# Reshaping a nanobody against a winged helix-turn-helix protein

The target is a winged helix-turn-helix domain-containing protein from Actinomycetes, possibly just one domain of it: MLPENDDDDVGPHPDIRPGAPTPLYEQVADLIEARVRAGELKVESRLPAERDLRDYYGVAYVTIRRAMEILRERGTVQTVHGRGTFVVRMPRSK

The starting binder is a nanobody, numbered sequentially along its chain: QVQLVESGGGLVQPGRSLRLSCAASGYSSSFHVMAWYRQAPGKQRELVASILDGIMTYYADSVKGRFTISRDNGKNTVYLQMNSLKPEDTAVYYCNVRGSKYWGQGTQVTVSS

Folding the sequences together gives this model.
């Protein structure tokens, strides 16, 4: 296991806007869907693990977990116990 | 306990290309988020590009369209292809594993006539 890093050293991913009215977990969900629409994340592919998405976006783990809940509620992803979270539908445009 | 070794820097003329490599090793056998930062004299270190598992990428606006981050599938090696280099790209380039305080020694890139 890598030593825990202080996220303040590098800050969140530049596309994250902490001062915006949109909650961070919704921002993360929207960014993930944008990557699906752009073809970077393929329908029927497995999403990166939540731990890795946390490290990539530089946000709290609970923010990522709640973003996944939003994505599941939207029908964009489906979590399969023991196998991970998969993109299951192309999200509609924002 | 994590070691990061950057290589591939050098002195080049404007408009030329360089390819940087970073090998990560140590306690953990797997590094999913890897990034390139750079620091020019008198400036703060800035994020240049990052990659998650060869799938999700990010580029600073100043390098979009000119730099490409990539990695071998499932490997702890990340690359930065730097095309159309400009004098303002002159810096020490550092590789970093996101979520880690570990940094490599850096590799110098100098773009000058």
């Amino acid at each position: 296991m890598l030593p825990e890093n202080d996220d303040d050293d590098v800050g969140p991913h530049p596309d994250i806007r902490p001062g915006a009215p949109t909650p961070l977990y919704e921002q993360v969900a929207d960014l993930i869907e944008a990557r699906v629409r752009a073809g970077e994340l393929k329908v029927e592919s497995r999403l990166p693990a939540e731990r890795d998405l946390r490290d990539y976006y530089g946000v709290a783990y609970v923010t990522i977990r709640r973003a996944m809940e939003i994505l599941r509620e939207r029908g964009t992803v489906q979590t399969v116990h023991g196998r991970g979270t998969f993109v299951v539908r192309m999200p509609r445009s924002k | 306990q994590v070691q990061l070794v950057e290589s591939g820097g050098g002195l080049v003329q404007p408009g030329r290309s360089l390819r940087l490599s970073c090998a990560a090793s140590g306690y953990s056998s797997s590094f999913h988020v890897m990034a390139w930062y750079r620091q020019a004299p008198g400036k703060q270190r800035e994020l240049v590009a990052s990659i998650l598992d060869g799938i999700m990428t990010y580029y600073a606006d100043s390098v979009k369209g000119r730099f490409t981050i990539s990695r071998d599938n499932g490997k702890n090696t990340v690359y930065l292809q730097m095309n159309s280099l400009k004098p303002e790209d002159t810096a020490v380039y550092y590789c970093n594993v996101r979520g880690s305080k570990y940094w490599g020694q850096g590799t110098q890139v100098t773009v000058s006539s």

All structures and binding changes described here are computed predictions, not measurements.

## CDR2 and the target's helical face

The predicted outcome of Leu52Glu, Thr57Asn and Tyr102Phe is a large loss of binding. In the starting CDR2, Leu52 rests against target Pro48, Asp52, Leu53 and Tyr56, while the binder's Thr57 backbone hydrogen-bonds to target Arg35, Glu40 and Tyr56. CDR3's Tyr102 has no lasting contact. The variant cannot be placed reliably. Glutamate plausibly suits neither the greasy patch nor its acidic edge, though the three effects are inseparable.

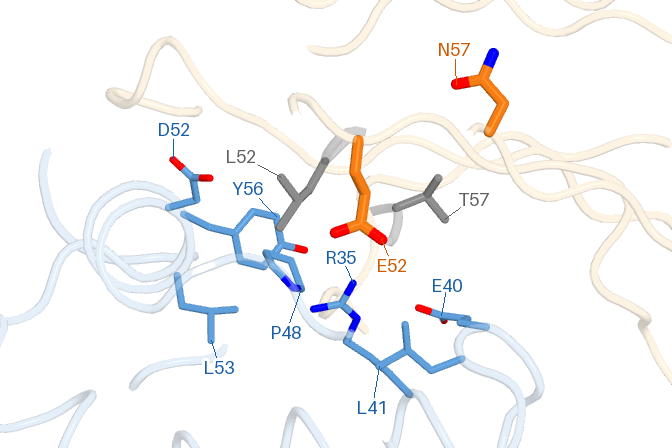
Leu52Glu and Thr57Asn near target Arg35, Glu40, Asp52 and Tyr56, with old side chains gray, new ones orange and target residues blue. Only one of the repeated predictions is pictured each time, with dashes for its possible hydrogen bonds; the text follows the consensus of the predictions, so the two can differ.

Next comes Ser50Trp, and the predicted call is reduced binding. CDR2's serine only grazes target Tyr56. Tryptophan presses against target His13, Pro14 and Tyr56, and binder Trp103 gains contact with target Pro3. More contact is not automatically better: the large ring may be awkward to accommodate.

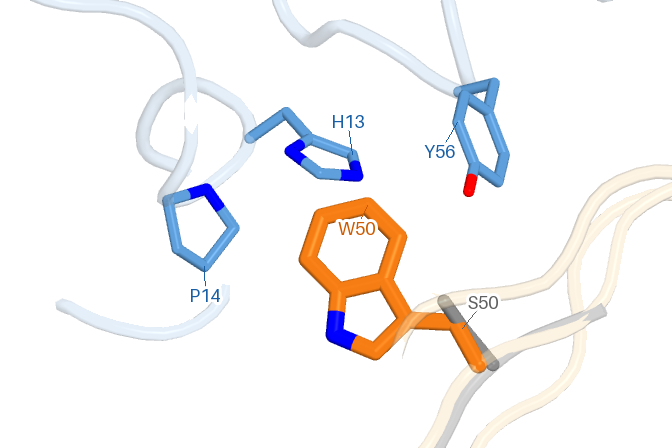
Ser50Trp with target His13, Pro14 and Tyr56.

## Around target Asp52, Asp55 and Tyr56

If Phe31His, Asp53Asn and Arg98Glu go ahead, the incumbent, meaning the best design so far, is predicted to remain the better binder. Binder position 31 stays unengaged. In CDR2, Asn53 turns a like-charge encounter with target Asp52 into a hydrogen bond. In CDR3, however, Glu98 gives up arginine's bond to the backbone of target Asp55 and sets one acid beside another, which may outweigh that relief.

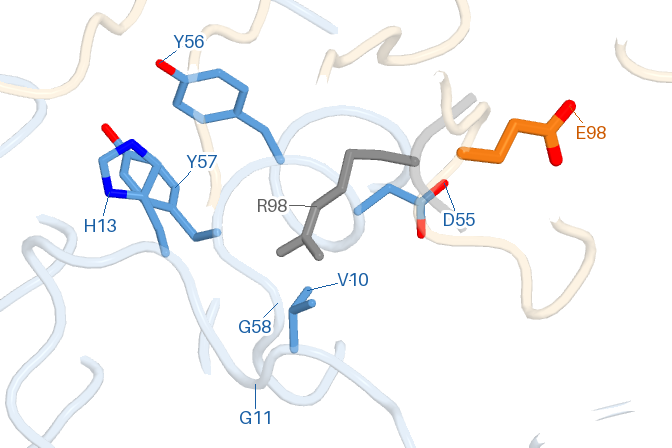
Arg98Glu with target Val10, Gly11, Asp55 and Tyr56.

The modelled outcome of His32Trp is a loss of binding. Both CDR1 side chains lie against target Asp52, but only histidine hydrogen-bonds to it. Binder Asp53 also ceases to sit close to that acid, and binder Trp103 meets target Asn5. These mixed changes give no clear cause, although tryptophan may simply be too bulky.

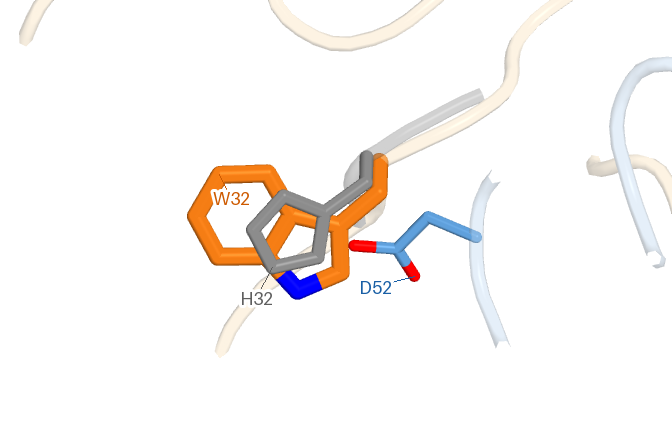
His32Trp with target Asp52.

For Phe31Ile, the predicted call is essentially unchanged binding. Neither the aromatic ring nor the branched side chain holds a target contact, suggesting that this CDR1 position contributes little to the interface.

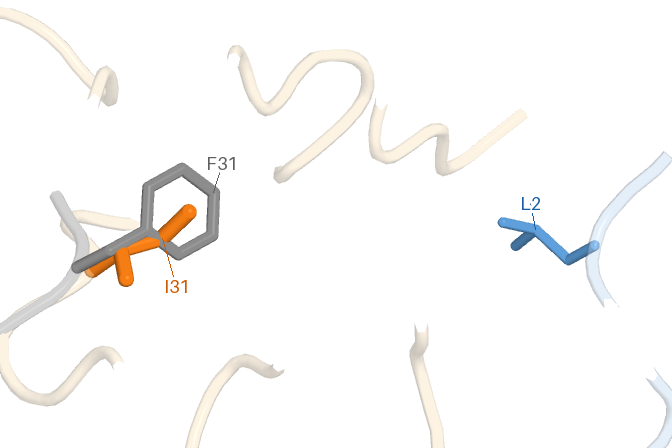
Phe31Ile with target Leu2.

With Ser50Val, the incumbent is expected to be matched as a binder. Valine settles against target Tyr56, which serine only brushed. The pose shifts, and binder Arg98 gains a hydrogen bond to that tyrosine's backbone. A small nonpolar group seems tolerable where tryptophan is costly, but a tie is not carried forward.

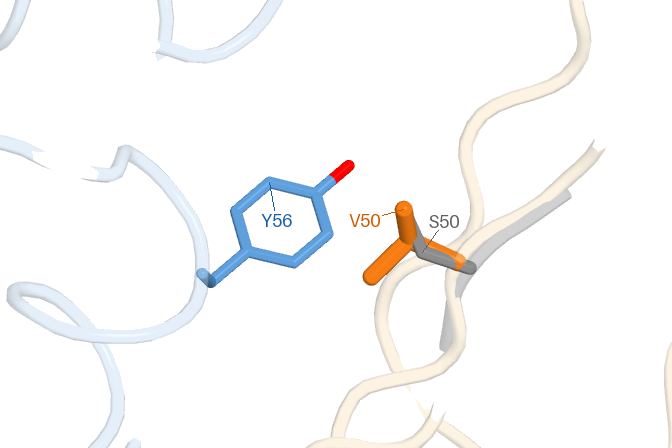
Ser50Val with target Tyr56.

## The nonpolar side chains of CDR2

The computed outcome of Tyr27Asn, Leu52Phe and Met56Tyr is a large loss of binding. CDR1's Tyr27 has no regular partner, but binder Met56 lies among target Arg35, Leu41, Leu53, Tyr56 and Tyr57, sharing a patch with binder Leu52. No dependable pose emerges. Rigid rings may fit this patch less well than aliphatic chains, although no single replacement can be blamed.

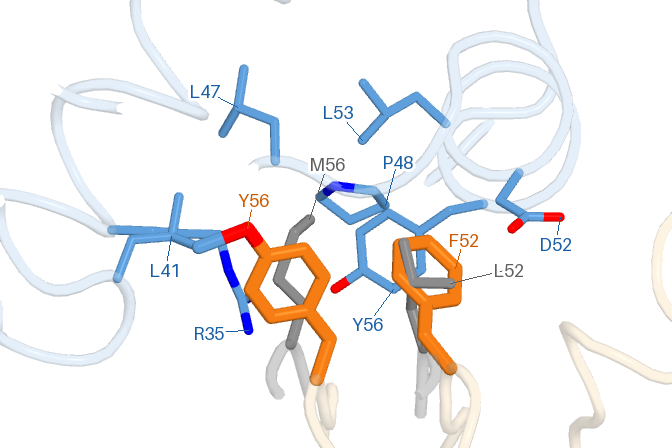
Met56Tyr and Leu52Phe with target Arg35, Leu41, Pro48, Leu53 and Tyr56.

Next are Val33Asn, Ile55Arg and Lys101Leu, and the predicted call is reduced binding. In CDR1, polar Asn33 loosens valine's packing against target Asp52 and Tyr56. In CDR3, Leu101 trades contact with target Asn5 for glancing ones. Binder Arg55 still touches target Leu41 and bonds to the backbone of target Arg46, but binder Thr57 loses its backbone bonds to target Glu40 and Tyr56. The losses plausibly outweigh the new bond.

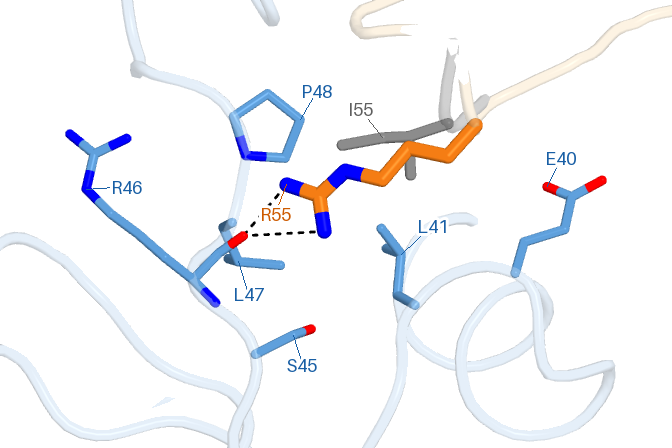
Ile55Arg with target Glu40, Leu41, Arg46 and Pro48.

If Phe31Leu, Ile51Leu and Ile55Pro go ahead, the incumbent's predicted binding is matched. Binder positions 31 and 51 remain without steady partners. Proline only skims target Glu40 and Leu41, while binder Arg98 gains packing and a hydrogen bond with target Tyr56. Either isoleucine's contact with target Leu41 is dispensable, or these gains offset it.

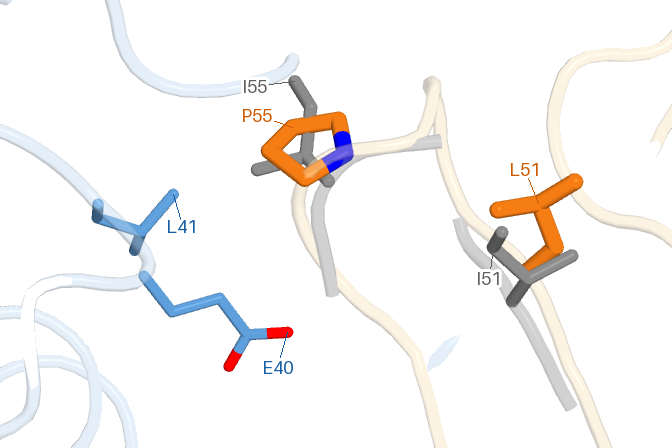
Ile55Pro and Ile51Leu with target Glu40 and Leu41.

The predicted outcome of Ser50Trp, Leu52His and Ser100Gln is a severe loss of binding. CDR3's Ser100 has no stable contact to lose, and the variant's placement is too uncertain to interpret. Ser50Trp is already unfavorable alone, and putting a polar ring in place of binder Leu52 may compound the damage.

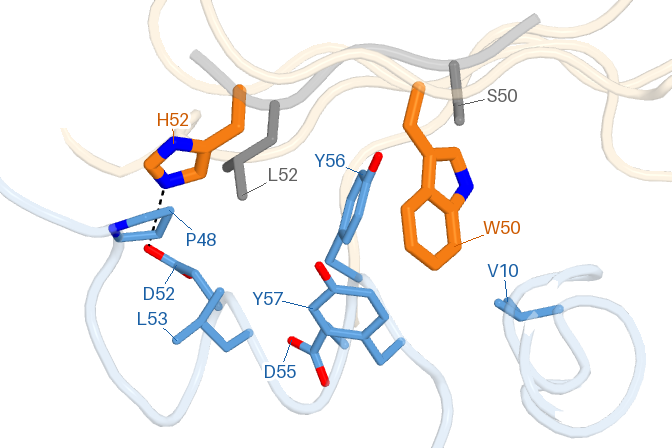
Leu52His and Ser50Trp with target Pro48, Asp52, Leu53 and Tyr56.

## Along CDR3

For Tyr102Ile, the predicted call is enhanced binding. Neither the tyrosine nor the smaller isoleucine touches the target consistently, so contacts do not explain the gain. An effect on CDR3's shape is one possibility. This variant becomes the incumbent, and Ile102 is carried forward.

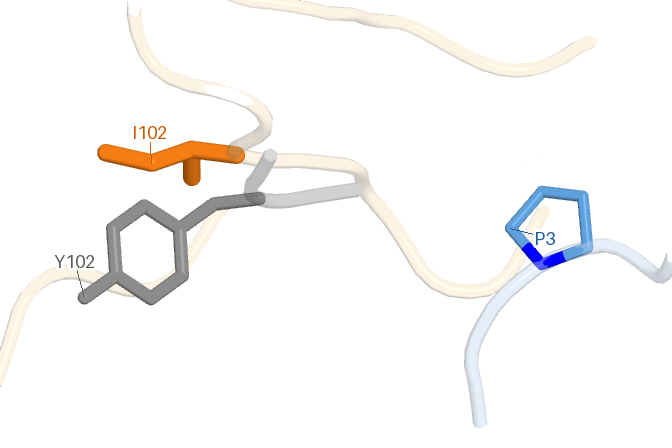
Tyr102Ile with target Pro3.

With Arg98Gly, Gly99Arg and Ser100Gly, the new incumbent is expected to be matched as a binder. In effect, the arginine moves one place along the loop. Its hydrogen bonds to the backbones of target Gly11 and Asp55 give way to packing against target Asp55 and Gly58. Binder Gly100 brushes target Asp8, and binder Val33 leaves target Asp52. The exchange appears roughly even.

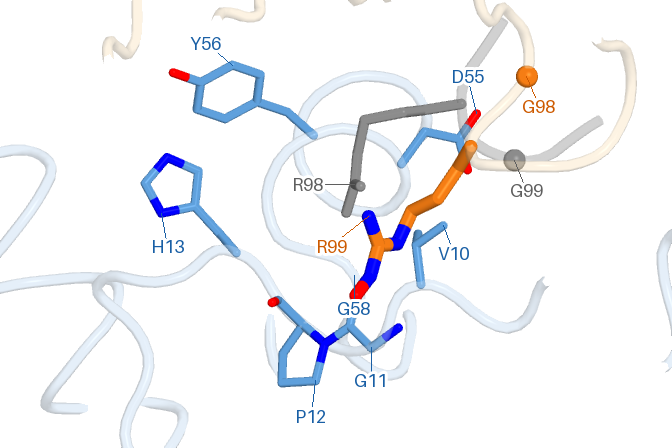
Gly99Arg and Arg98Gly with target Gly11, Asp55, Tyr56 and Gly58.

The modelled outcome of Gly99Arg alone is a loss of binding. Arginine leans on target Asp55, which glycine scarcely reached, but forms no salt bridge, and binder Val33 again loses target Asp52. Comparison with the preceding variant suggests that this arginine depends on its neighbors, perhaps needing the room or flexibility that a glycine provides.

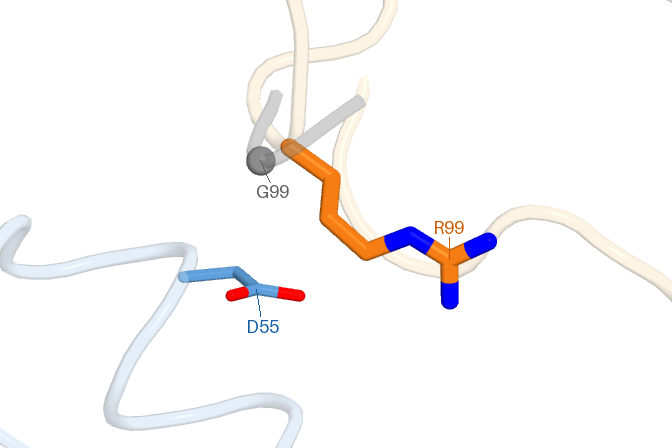
Gly99Arg with target Asp55.

## CDR2 beside target Arg35 and Glu40

Next is Met56Leu, and the predicted call is no real change in binding. Leucine keeps contact with target Arg35, Leu41 and Tyr56 but not Pro48, Leu53 or Tyr57, and binder Thr57 loses its bonds to target Glu40. An aliphatic chain covering part of the patch seems sufficient. The incumbent keeps methionine.

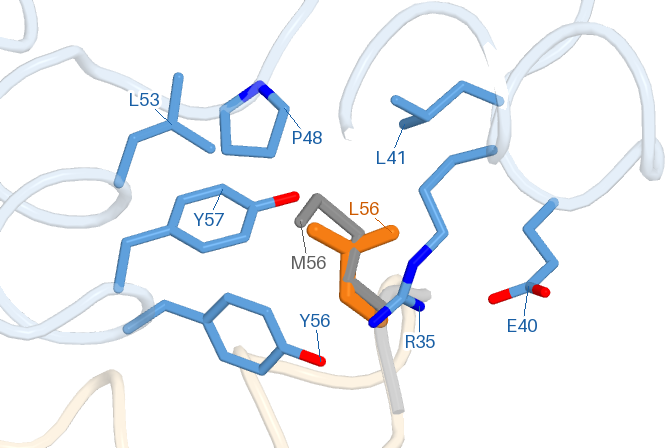
Met56Leu with target Arg35, Leu41, Pro48, Leu53, Tyr56 and Tyr57.

If Thr57Tyr, Arg98Met and Gly99His go ahead, the incumbent is again matched in predicted binding. Binder Tyr57 loses threonine's side-chain bond to target Glu40 but preserves the backbone bonds to target Arg35, Glu40 and Tyr56, which may explain the tolerance. In CDR3, Met98 forfeits arginine's hydrogen bonds, while His99 settles against target Asp55. None of these replacements is kept.

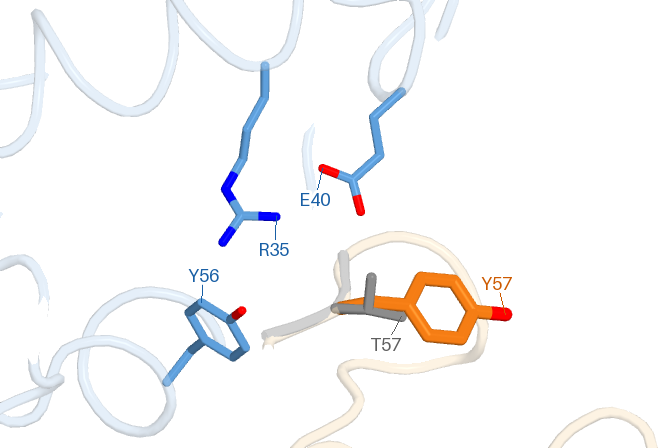
Thr57Tyr with target Arg35, Glu40 and Tyr56.

## The loops facing the target's aspartates

The predicted outcome of Asp53Arg, Gly99Arg and Ser100Gly is a gain in binding. Binder Arg53 replaces the like-charge pairing at target Asp52 with a salt bridge, and binder His32 regains a hydrogen bond to that acid. Binder Arg99 lies against target Val10, Asp55 and Gly58, taking over from binder Arg98 the bonds to the target's Gly11 and Asp55 backbones. Binder Gly100 makes only light contacts, and binder Val33 loses target Asp52.

The charge reversal is an appealing explanation, but no variant isolates it. All three replacements join Ile102 in the new incumbent.

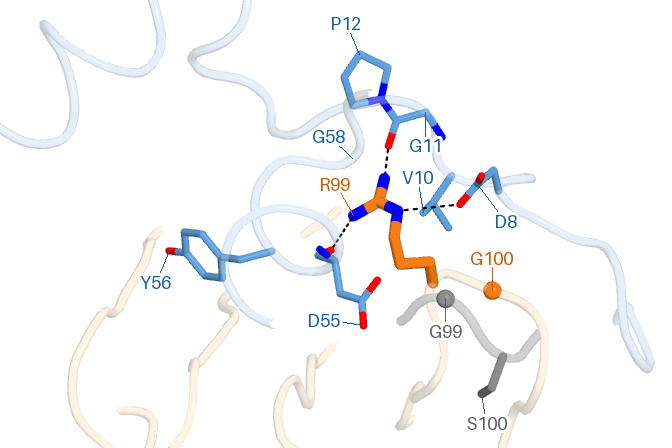
Gly99Arg and Ser100Gly with target Val10, Gly11, Asp55 and Gly58, the old binder laid onto the new pose.

For His32Pro, the predicted call is enhanced binding. Proline stays against target Asp52 without histidine's hydrogen bond, and binder Ile55 gains contact with target Pro48. Tryptophan also gives up that bond yet does worse, albeit in the starting design, so size or loop shape probably matters more. Compact proline may hold CDR1 in a useful conformation. Pro32 is carried forward.

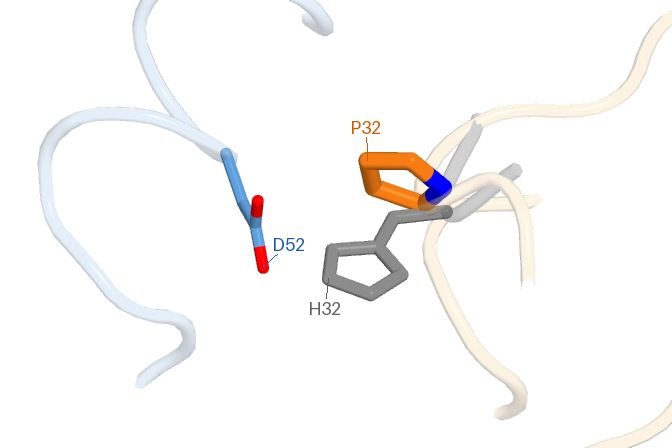
His32Pro with target Asp52.

If Leu52Lys, Thr57Ile and Arg99Lys go ahead, the incumbent is predicted to remain by far the better binder. Without a trustworthy pose, the reasons are inferences. Binder Lys52 brings charge to leucine's seat on target Pro48, Asp52 and Tyr56, binder Ile57 lacks the hydroxyl that bonds to target Glu40, and binder Lys99 may not reproduce arginine's spread of hydrogen bonds.

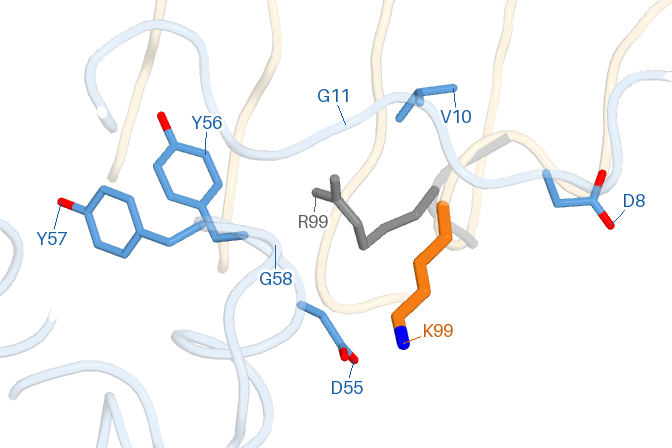
Arg99Lys with target Val10, Gly11, Asp55 and Tyr56, the variant laid onto the earlier design's pose.

## The whole interface

The best design carries His32Pro, Asp53Arg, Gly99Arg, Ser100Gly and Tyr102Ile. Its interface is modelled with confidence, and it is predicted to bind far better than the starting nanobody.

Its sequence is: QVQLVESGGGLVQPGRSLRLSCAASGYSSSFPVMAWYRQAPGKQRELVASILRGIMTYYADSVKGRFTISRDNGKNTVYLQMNSLKPEDTAVYYCNVRRGKIWGQGTQVTVSS

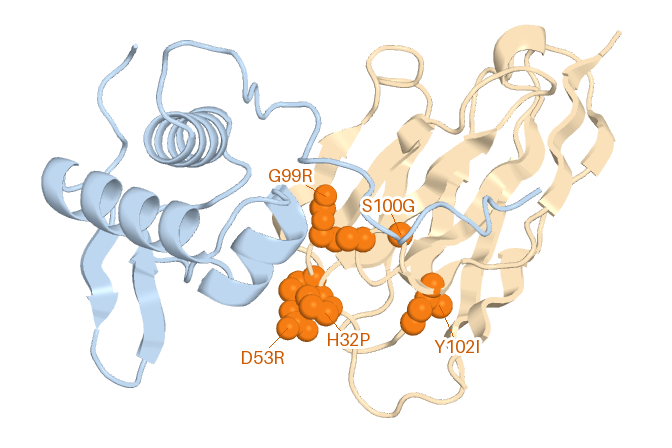
The final complex, with the target pale blue, the binder pale orange and side chains that differ from the start as orange spheres.

The predictions favor an aliphatic CDR2 core against the target's Leu41, Pro48, Leu53 and Tyr56 patch, with leucine at binder position 52 and methionine or leucine at 56. Every variant replacing binder Leu52 fares far worse, though always alongside other replacements. At binder position 57, the backbone bonds appear more important than threonine's hydroxyl. Binder Val33 adds packing on target Tyr56, while binder Tyr37, Leu47, Tyr58 and Trp103, all untested, cover target Val10, His13 and Pro14.

Around that core, the predictions favor proline at binder position 32 and, as a set, Arg53 facing target Asp52, Arg99 bonding to the target backbone around Asp55, and Gly100 beside it. They also favor binder Ile102, for reasons the contacts do not reveal. They disfavor tryptophan at binder positions 32 and 50, and Arg99 introduced alone. Less certainly, because the evidence comes from combined replacements, they argue against charged or aromatic side chains at binder position 52 and an acid facing target Asp55.